# A nanobody's CDR3 against a peptidase C39 domain

The target was a peptidase C39 domain-containing protein from an Oscillospiraceae bacterium, possibly a single domain of it. The site was a largely helical surface where acidic side chains lay among leucines.

Target sequence: MLKDNIKHKYESNPLACGQAVLCMLSGLGFNEIFELVGTERETTLKDMFSAFDALNIGFEKTRQEASDKCDLPDVALLSLETPKCWHWSLYFKGKFYDPEYGVSDDFPPSARRFFWKLY

Starting nanobody: QVQLVESGGSLVQPGGSLRLSCAASGRTFSIYYMGWFRQAPGKEREFVAAINTKDGSTNYADSAKGRFTLSRDNTKNTVYLQMNSLKPDDTAVYYCAARTRNLSSLNEMLFQYWGQGTQVTVSS

The predicted pose of the binder on its target:
């Protein structure tokens, strides 16, 4: 079940963007999330879904693409093609909580933007 | 799917004792941890005690140590929380919780299944 509020969390290293998203959604620290997902390296979509199940976070498995903010549901897991790499990010109730770029009202620098609805 | 049903909450006097029960049903073979959390009015829910269903080891919050004993009936998928020397500060809704993952943290966010809660009131 999603929290009413979240606190932003920077990735602890360049590979931990998925884990940072999970920290933000759960309020757990990186040590707990690393144990939950079984890796300190990049998480797969399967890893993210498995973690959502373990954390009682609802999600739709259908990948969708967003052109801008108005295409997004209230809460979404994001996969963004940024200038550096593809990475996981989070949209939460009107704001972007990105593990690398911080908090913003707008998308991080990104060419392609995929998302999955969270509940 | 796992369903949890608590029982045993009531009004007791300070210094008294109470035994809470939590019966699990459904896919109970998948449970790795069962335990108890509590929430007093206006406070965050806090960990009380948990038992590893595979090896029987227990963990207690500092506030519970020496006064509360968690036990499990393996044949009935039921855990019991024996609460002795009860204090007014123990007044809370007590929730049974269960988790299917073998994880070292006992943070409430890692527990997937929850009971409805049972009220314990310690008052003279």
């Amino acid at each position: 079940m999603l929290k009413d509020n979240i606190k932003h969390k920077y990735e602890s290293n360049p590979l931990a963007c998925g884990q940072a998203v999970l920290c933000m959604l759960s309020g757990l620290g990186f040590n707990e999330i690393f144990e939950l997902v079984g890796t300190e390296r990049e998480t797969t979509l399967k890893d993210m879904f498995s973690a959502f199940d373990a954390l009682n976070i609802g999600f739709e498995k259908t990948r969708q693409e967003a052109s801008d903010k108005c295409d997004l549901p209230d809460v979404a897991l994001l996969s963004l093609e940024t200038p550096k790499c593809w990475h996981w990010s989070l949209y939460f109730k009107g704001k972007f909580y990105d593990p690398e770029y911080g908090v913003s009202d707008d998308f991080p620098p990104s060419a392609r933007r995929f998302f999955w609805k969270l509940y | 799917q796992v369903q949890l049903v608590e029982s045993g909450g009531s009004l007791v006097q300070p210094g008294g004792s109470l035994r809470l029960s939590c019966a699990a049903s459904g896919r109970t073979f998948s449970i790795y941890y069962m335990g108890w959390f509590r929430q007093a009015p206006g406070k965050e829910r806090e960990f009380v005690a948990a038992i590893n269903t595979k090896d029987g080891s227990t963990n207690y919050a500092d506030s519970a140590k020496g006064r509360f004993t968690l036990s499990r009936d393996n044949t009935k998928n039921t855990v019991y929380l024996q609460m002795n020397s009860l204090k007014p500060d123990d007044t809370a809704v007590y929730y049974c919780a269960a988790r299917t993952r073998n994880l070292s943290s006992l943070n409430e966010m890692l527990f997937q299944y929850w009971g409805q809660g049972t009220q314990v009131t310690v008052s003279s």

Every structure and every effect on binding described here was computed, not measured. Numbering runs sequentially along each chain rather than by an antibody scheme, and residues belong to the nanobody unless marked as the target's.

The starting design met the target through its CDR3 loop, from R101 to Q112. At each step, a script made substitutions in the running best.

## The glutamates and the leucine patch

Step 1 combined S104D and S105A. S104 had hydrogen-bonded to target E35 through both backbone and side chain, while S105 had hydrogen-bonded to target E32 and rested against it. The variant ranked far worse. It could not be placed reliably on the target. An aspartate beside glutamates may have been repelled, and alanine lacks serine's hydroxyl, but the effects were not separable.

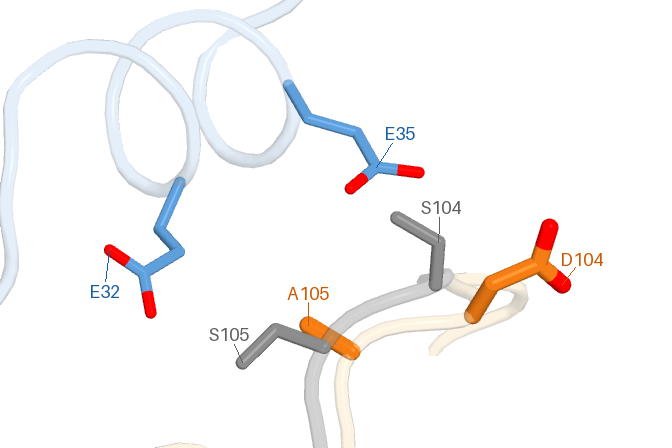
S104D and S105A overlaid on the earlier pose, with old side chains gray, new ones orange, and target E32 and E35 blue. These views use one predicted model apiece and draw its polar contacts as dashes; the text goes by what most predictions agree on, which may be fewer bonds.

Step 2 made T100N and M109A. T100 had no consistent partner, whereas M109 had lain against target K3, S26 and L28. Predicted binding was stronger, and this became the running best. N100 grazed target D53, A109 retained only target L28, and R101 gained a salt bridge to target D53. That charge pairing may explain the gain, though neither substitution could be credited alone.

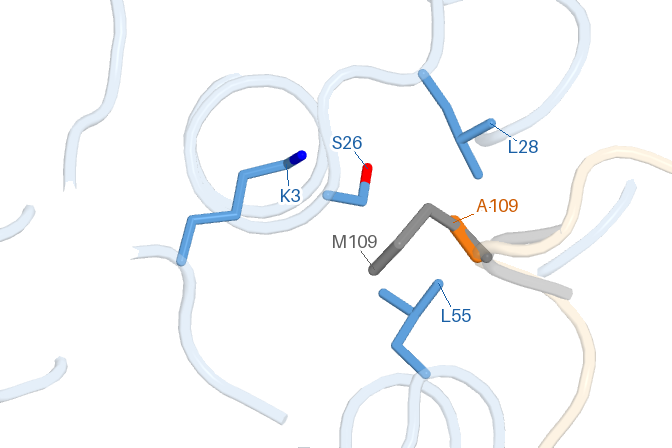
M109A beside target K3, S26, L28 and L55.

## Around target D53 and along the loop

Step 3 introduced R101L and S104T. Besides its salt bridge, R101 had hydrogen-bonded to target S50 and touched target A54; S104 had bonded to target E35. The pair was predicted to destabilize the complex greatly. L101 kept only the contact with target A54, and T104 bonded to target E35 without the backbone link. Losing arginine's charge and hydrogen bonds was a likely cost.

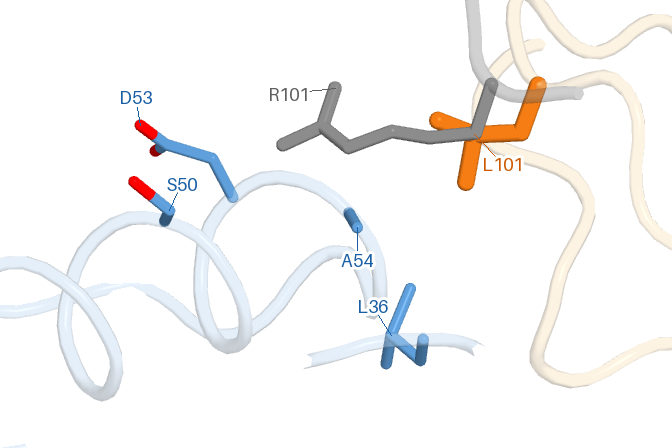
R101L among target L36, S50, D53 and A54.

Step 4 tried S105R and Q112V. S105 had engaged target E32, while Q112 had hydrogen-bonded to target D53 and N56 and leaned on target A54. Predicted binding was much weaker, with no dependable pose. Arginine might seem suited to a nearby glutamate, but its length, or valine's lack of a polar group, may have outweighed any attraction.

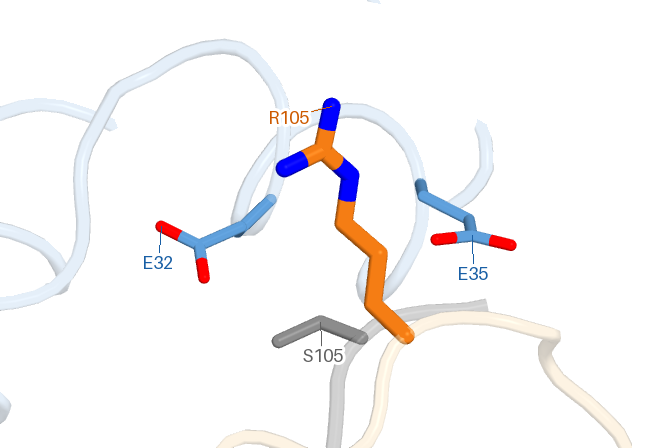
S105R overlaid on the earlier pose, near target E32 and E35.

Step 5 paired S104T, at the serine bonded to target E35, with N107F, at the asparagine resting on target L28. The design ranked far worse. Its placement was uncertain, so contacts could not show which substitution was responsible.

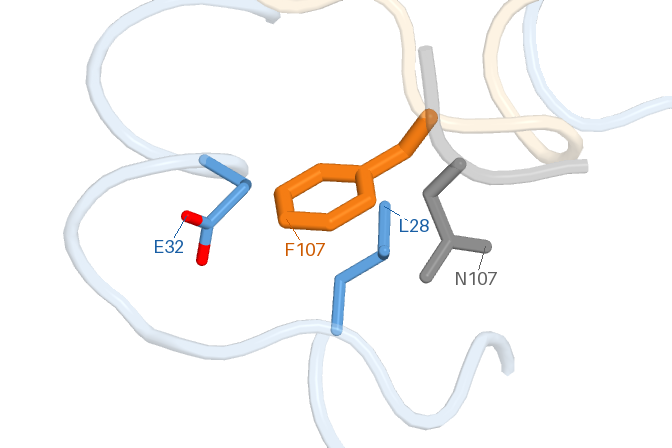
N107F near target L28 and E32.

Step 6 made S105T and A109F, whose original residues had met target E32 and L28, respectively. Predicted binding weakened sharply, and no reliable arrangement emerged. Threonine's branch or phenylalanine's rigid ring may have crowded the loop.

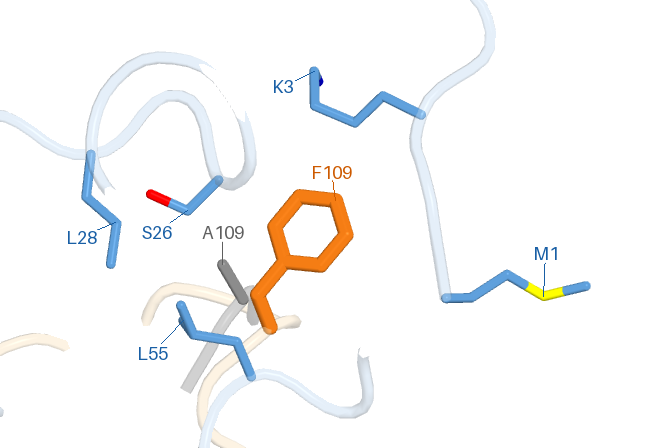
A109F with target M1, K3, S26, L28 and L55.

Step 7 combined S104T with N107L, again altering the contacts with target E35 and L28. This was predicted to destabilize the complex severely, and the pose was doubtful. Offering a hydrophobic partner to a target leucine was apparently not enough.

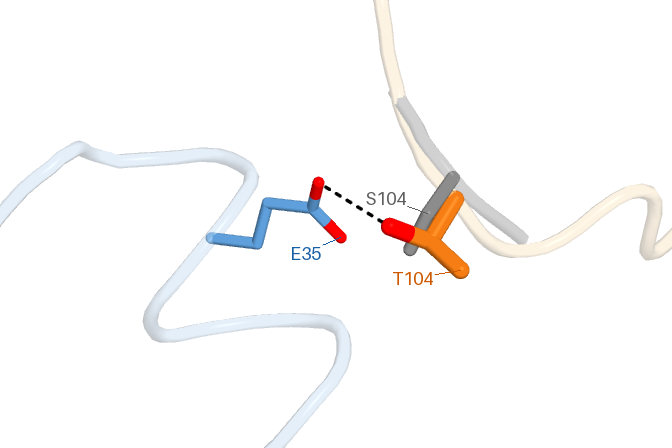
S104T beside target E35.

Step 8 introduced T53W in CDR2 and N100S. The nanobody's T53 had no lasting target contact, and N100 had only brushed target D53. The variant ranked worse. Neither new residue held a contact, and R101 lost its salt bridge, suggesting that N100 might help position its neighbor.

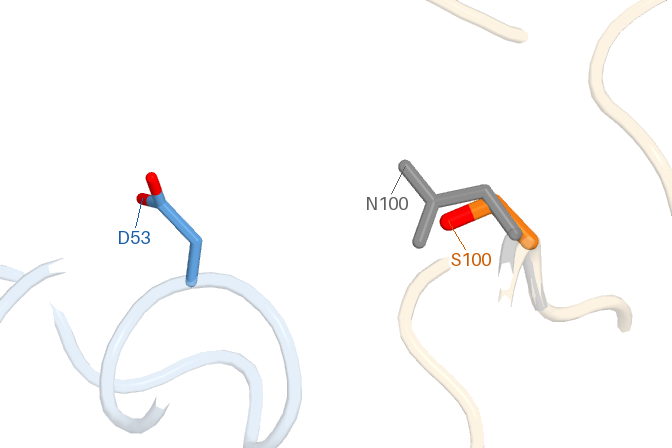
N100S near target D53.

## The helix carrying target E35 and L36

Step 9 made S104D and S105W, replacing the serines bonded to target E35 and E32. Predicted binding was far weaker, without a trustworthy pose. As in step 1, charge repulsion was plausible, although tryptophan's bulk could also have contributed.

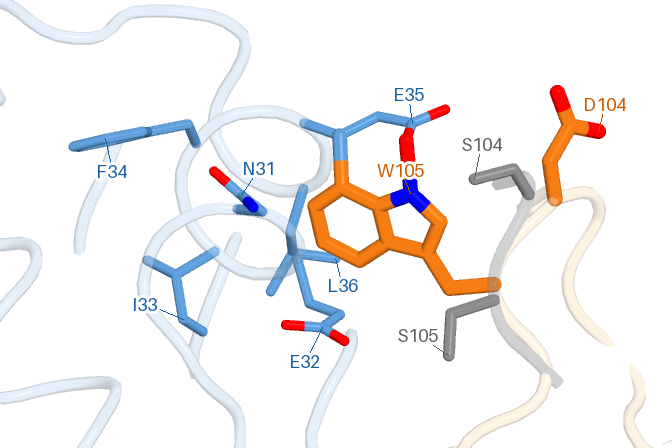
S104D and S105W along target residues N31 to L36.

Step 10 tried L103V and F111G. L103 had nestled against target E35 and L36, while F111 had only skimmed target N56. The result ranked far worse and could not be positioned with confidence. Valine shortens the side chain's reach, and glycine may have loosened the loop; a residue with little target contact can still support the binder's shape.

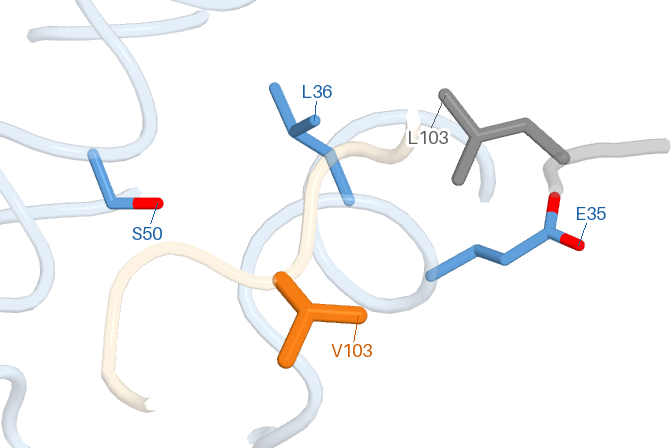
L103V overlaid on the earlier pose, with target E35, L36 and S50.

Step 11 made N107F alone, at the contact with target L28. It was predicted to destabilize the complex greatly, leaving no reliable pose. This substitution was therefore sufficient to account for step 5. Perhaps the ring did not fit, or asparagine's polar group had supported the loop.

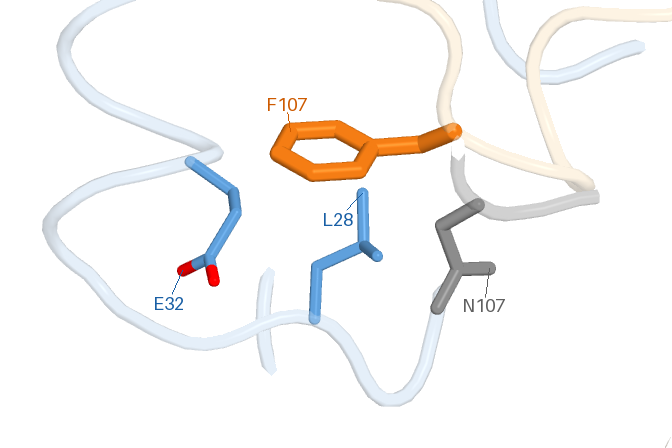
N107F beside target L28 and E32.

Step 12 made S104T alone, where serine had hydrogen-bonded to target E35. Predicted binding was essentially unchanged, and the running best stayed. T104 preserved the backbone and side-chain bonds and added packing against target E35. Threonine retains a hydroxyl, which probably explained its tolerance and pointed toward the accompanying substitutions in steps 3 and 7.

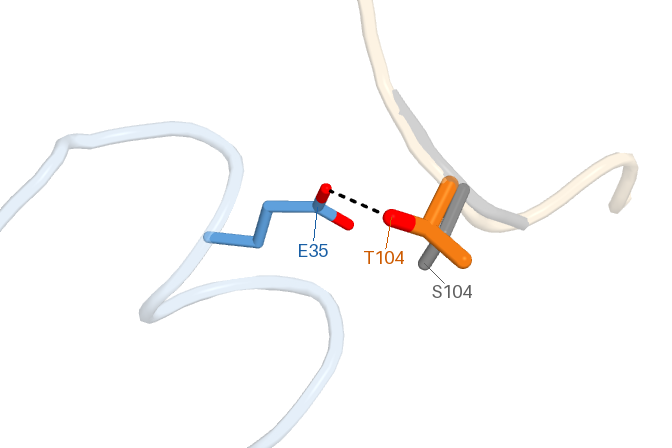
S104T next to target E35.

Step 13 combined N100S and L103M. N100 had lightly touched target D53, and L103 had contacted target E35 and L36. The design ranked worse. M103 kept those partners, but S104 lost its backbone bond to target E35. R101 gained contacts with target L36 while losing its salt bridge and its bond to the backbone of target S50. Both N100S variants thus lost the bridge, suggesting a supporting role for asparagine without isolating it.

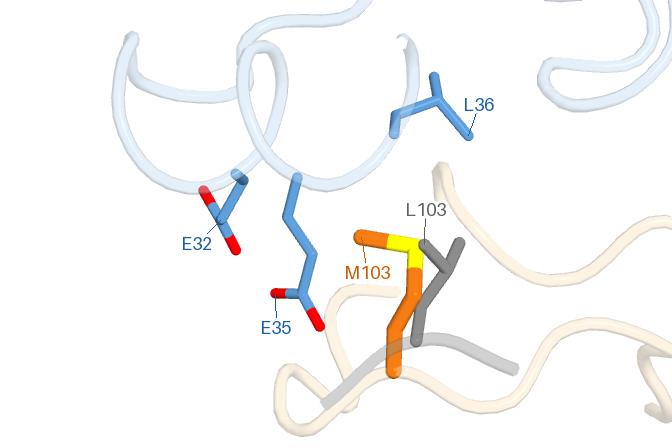
L103M against target E32, E35 and L36.

## The flanks at target L28 and D53

Step 14 introduced L110I and Q112N. L110 had sat against target L28 and L36, and Q112 had reached target D53, A54 and N56. Predicted binding fell steeply, and the geometry was unresolved. Both changes were chemically conservative, but moving a branch or shortening an amide side chain could have spoiled the fit.

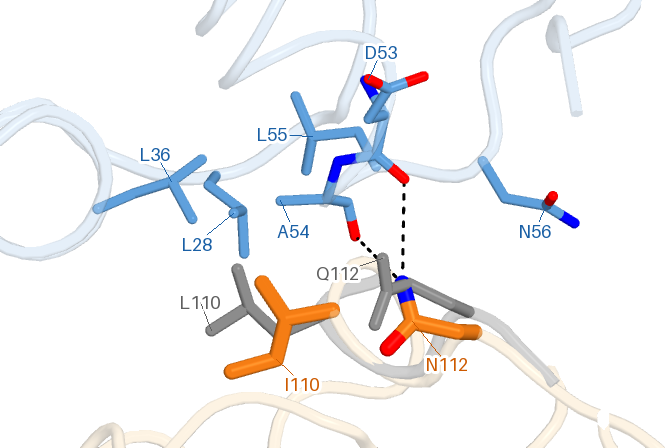
L110I and Q112N with target L28, L36 and D53 to N56.

Step 15 tried S104G and N107Q, at the residues meeting target E35 and L28. The variant ranked far worse, with no convincing placement. Glycine removed a hydroxyl and added flexibility, while glutamine lengthened the side chain; either might have disturbed the loop.

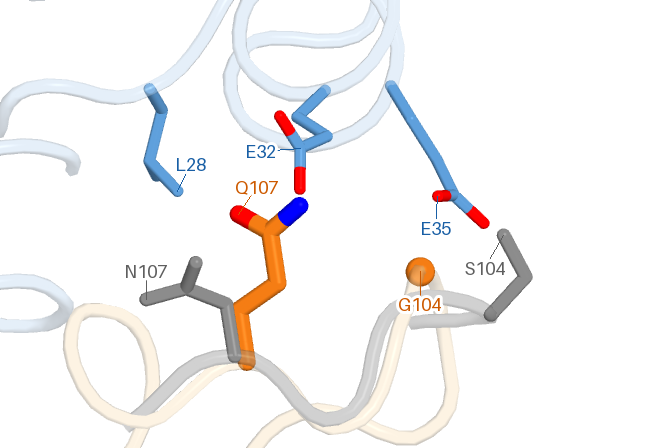
S104G and N107Q overlaid on the earlier pose, near target L28, E32 and E35.

Step 16 paired R101L with A109F. R101 had engaged target S50, D53 and A54, and A109 had touched target L28. A large destabilization was predicted, and the pose was unreliable. Loss of arginine's polar network was again a plausible cause, although neither substitution was tested alone.

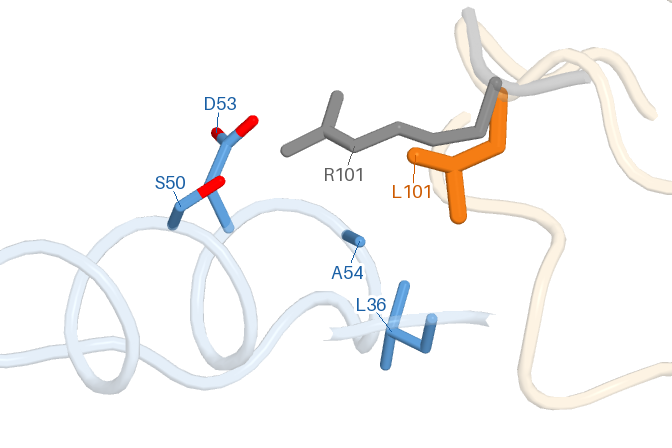
R101L overlaid on the earlier pose, with target L36, S50, D53 and A54.

## CDR1 and the residues facing the glutamates

Step 17 made Y33T in CDR1 together with S104T. Y33 had no persistent target contact, and S104 had bonded to target E35. The pair ranked better and was carried forward. T33 made no steady contact either, while T104 bonded and packed as in step 12. Since S104T alone had been neutral, Y33T or the combination probably mattered, but the contacts did not explain how.

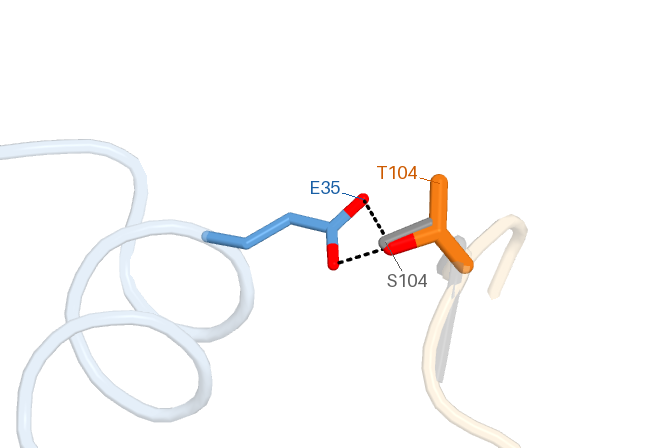
S104T facing target E35.

Step 18 introduced S105F, replacing the serine that had hydrogen-bonded to and touched target E32. It was predicted to stabilize the complex and joined the running best. F105 spread across target N31, E32 and E35, and its backbone hydrogen-bonded to target E35. The bond to target E32 disappeared, as did Q112's contacts with target D53 and A54. Glutamates have nonpolar carbons beneath their charged tips, and covering these with a ring may have outweighed the losses.

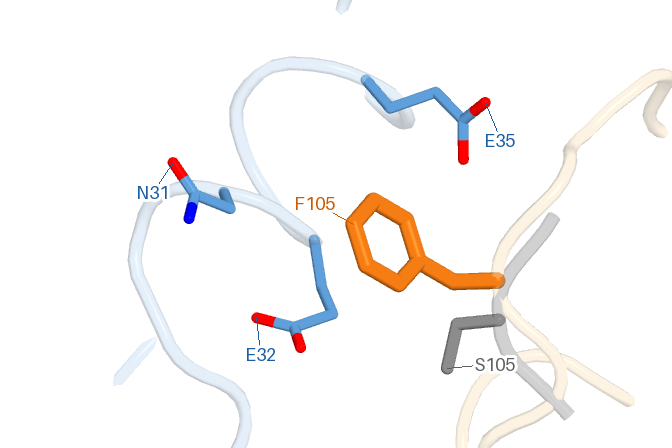
S105F against target N31, E32 and E35.

## The whole interface

The overall best design carried Y33T, T100N, S104T, S105F and M109A. It ranked far better than the start, and its interface was predicted with confidence.

Final sequence: QVQLVESGGSLVQPGGSLRLSCAASGRTFSIYTMGWFRQAPGKEREFVAAINTKDGSTNYADSAKGRFTLSRDNTKNTVYLQMNSLKPDDTAVYYCAARNRNLTFLNEALFQYWGQGTQVTVSS

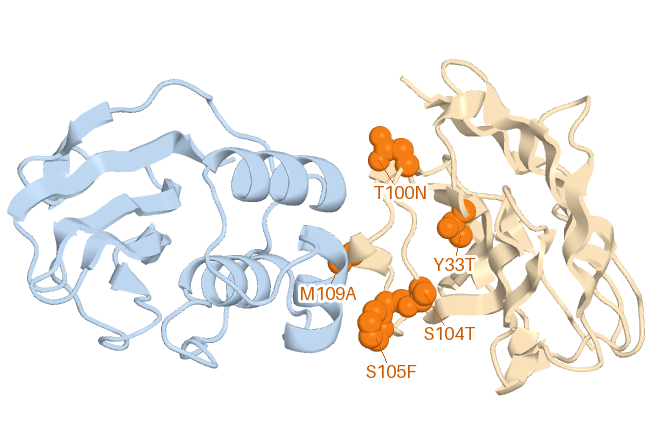
The final complex, with the target pale blue, the nanobody pale orange and side chains differing from the start as orange spheres.

The predictions favored a CDR3 that combined polar anchors with close packing. Arginine at 101 paired with target D53 and bonded to target S50, possibly helped by N100. Serine or threonine at 104 supplied a hydroxyl for target E35, and phenylalanine at 105 covered the neighboring helix surface. L103 lay against target E35 and L36, while N107, a small A109 and L110 gathered at target L28. Q112 met target N56.

The clearest substitution to avoid was phenylalanine at 107. Paired substitutions gave less certain warnings against leucine at 101, aspartate or glycine at 104, leucine or glutamine at 107, phenylalanine at 109, serine at 100, and reshaping positions 103 or 110 to 112. Added bulk was favored only in the right place: the same aromatic ring that strengthened predicted binding at 105 greatly weakened it at 107.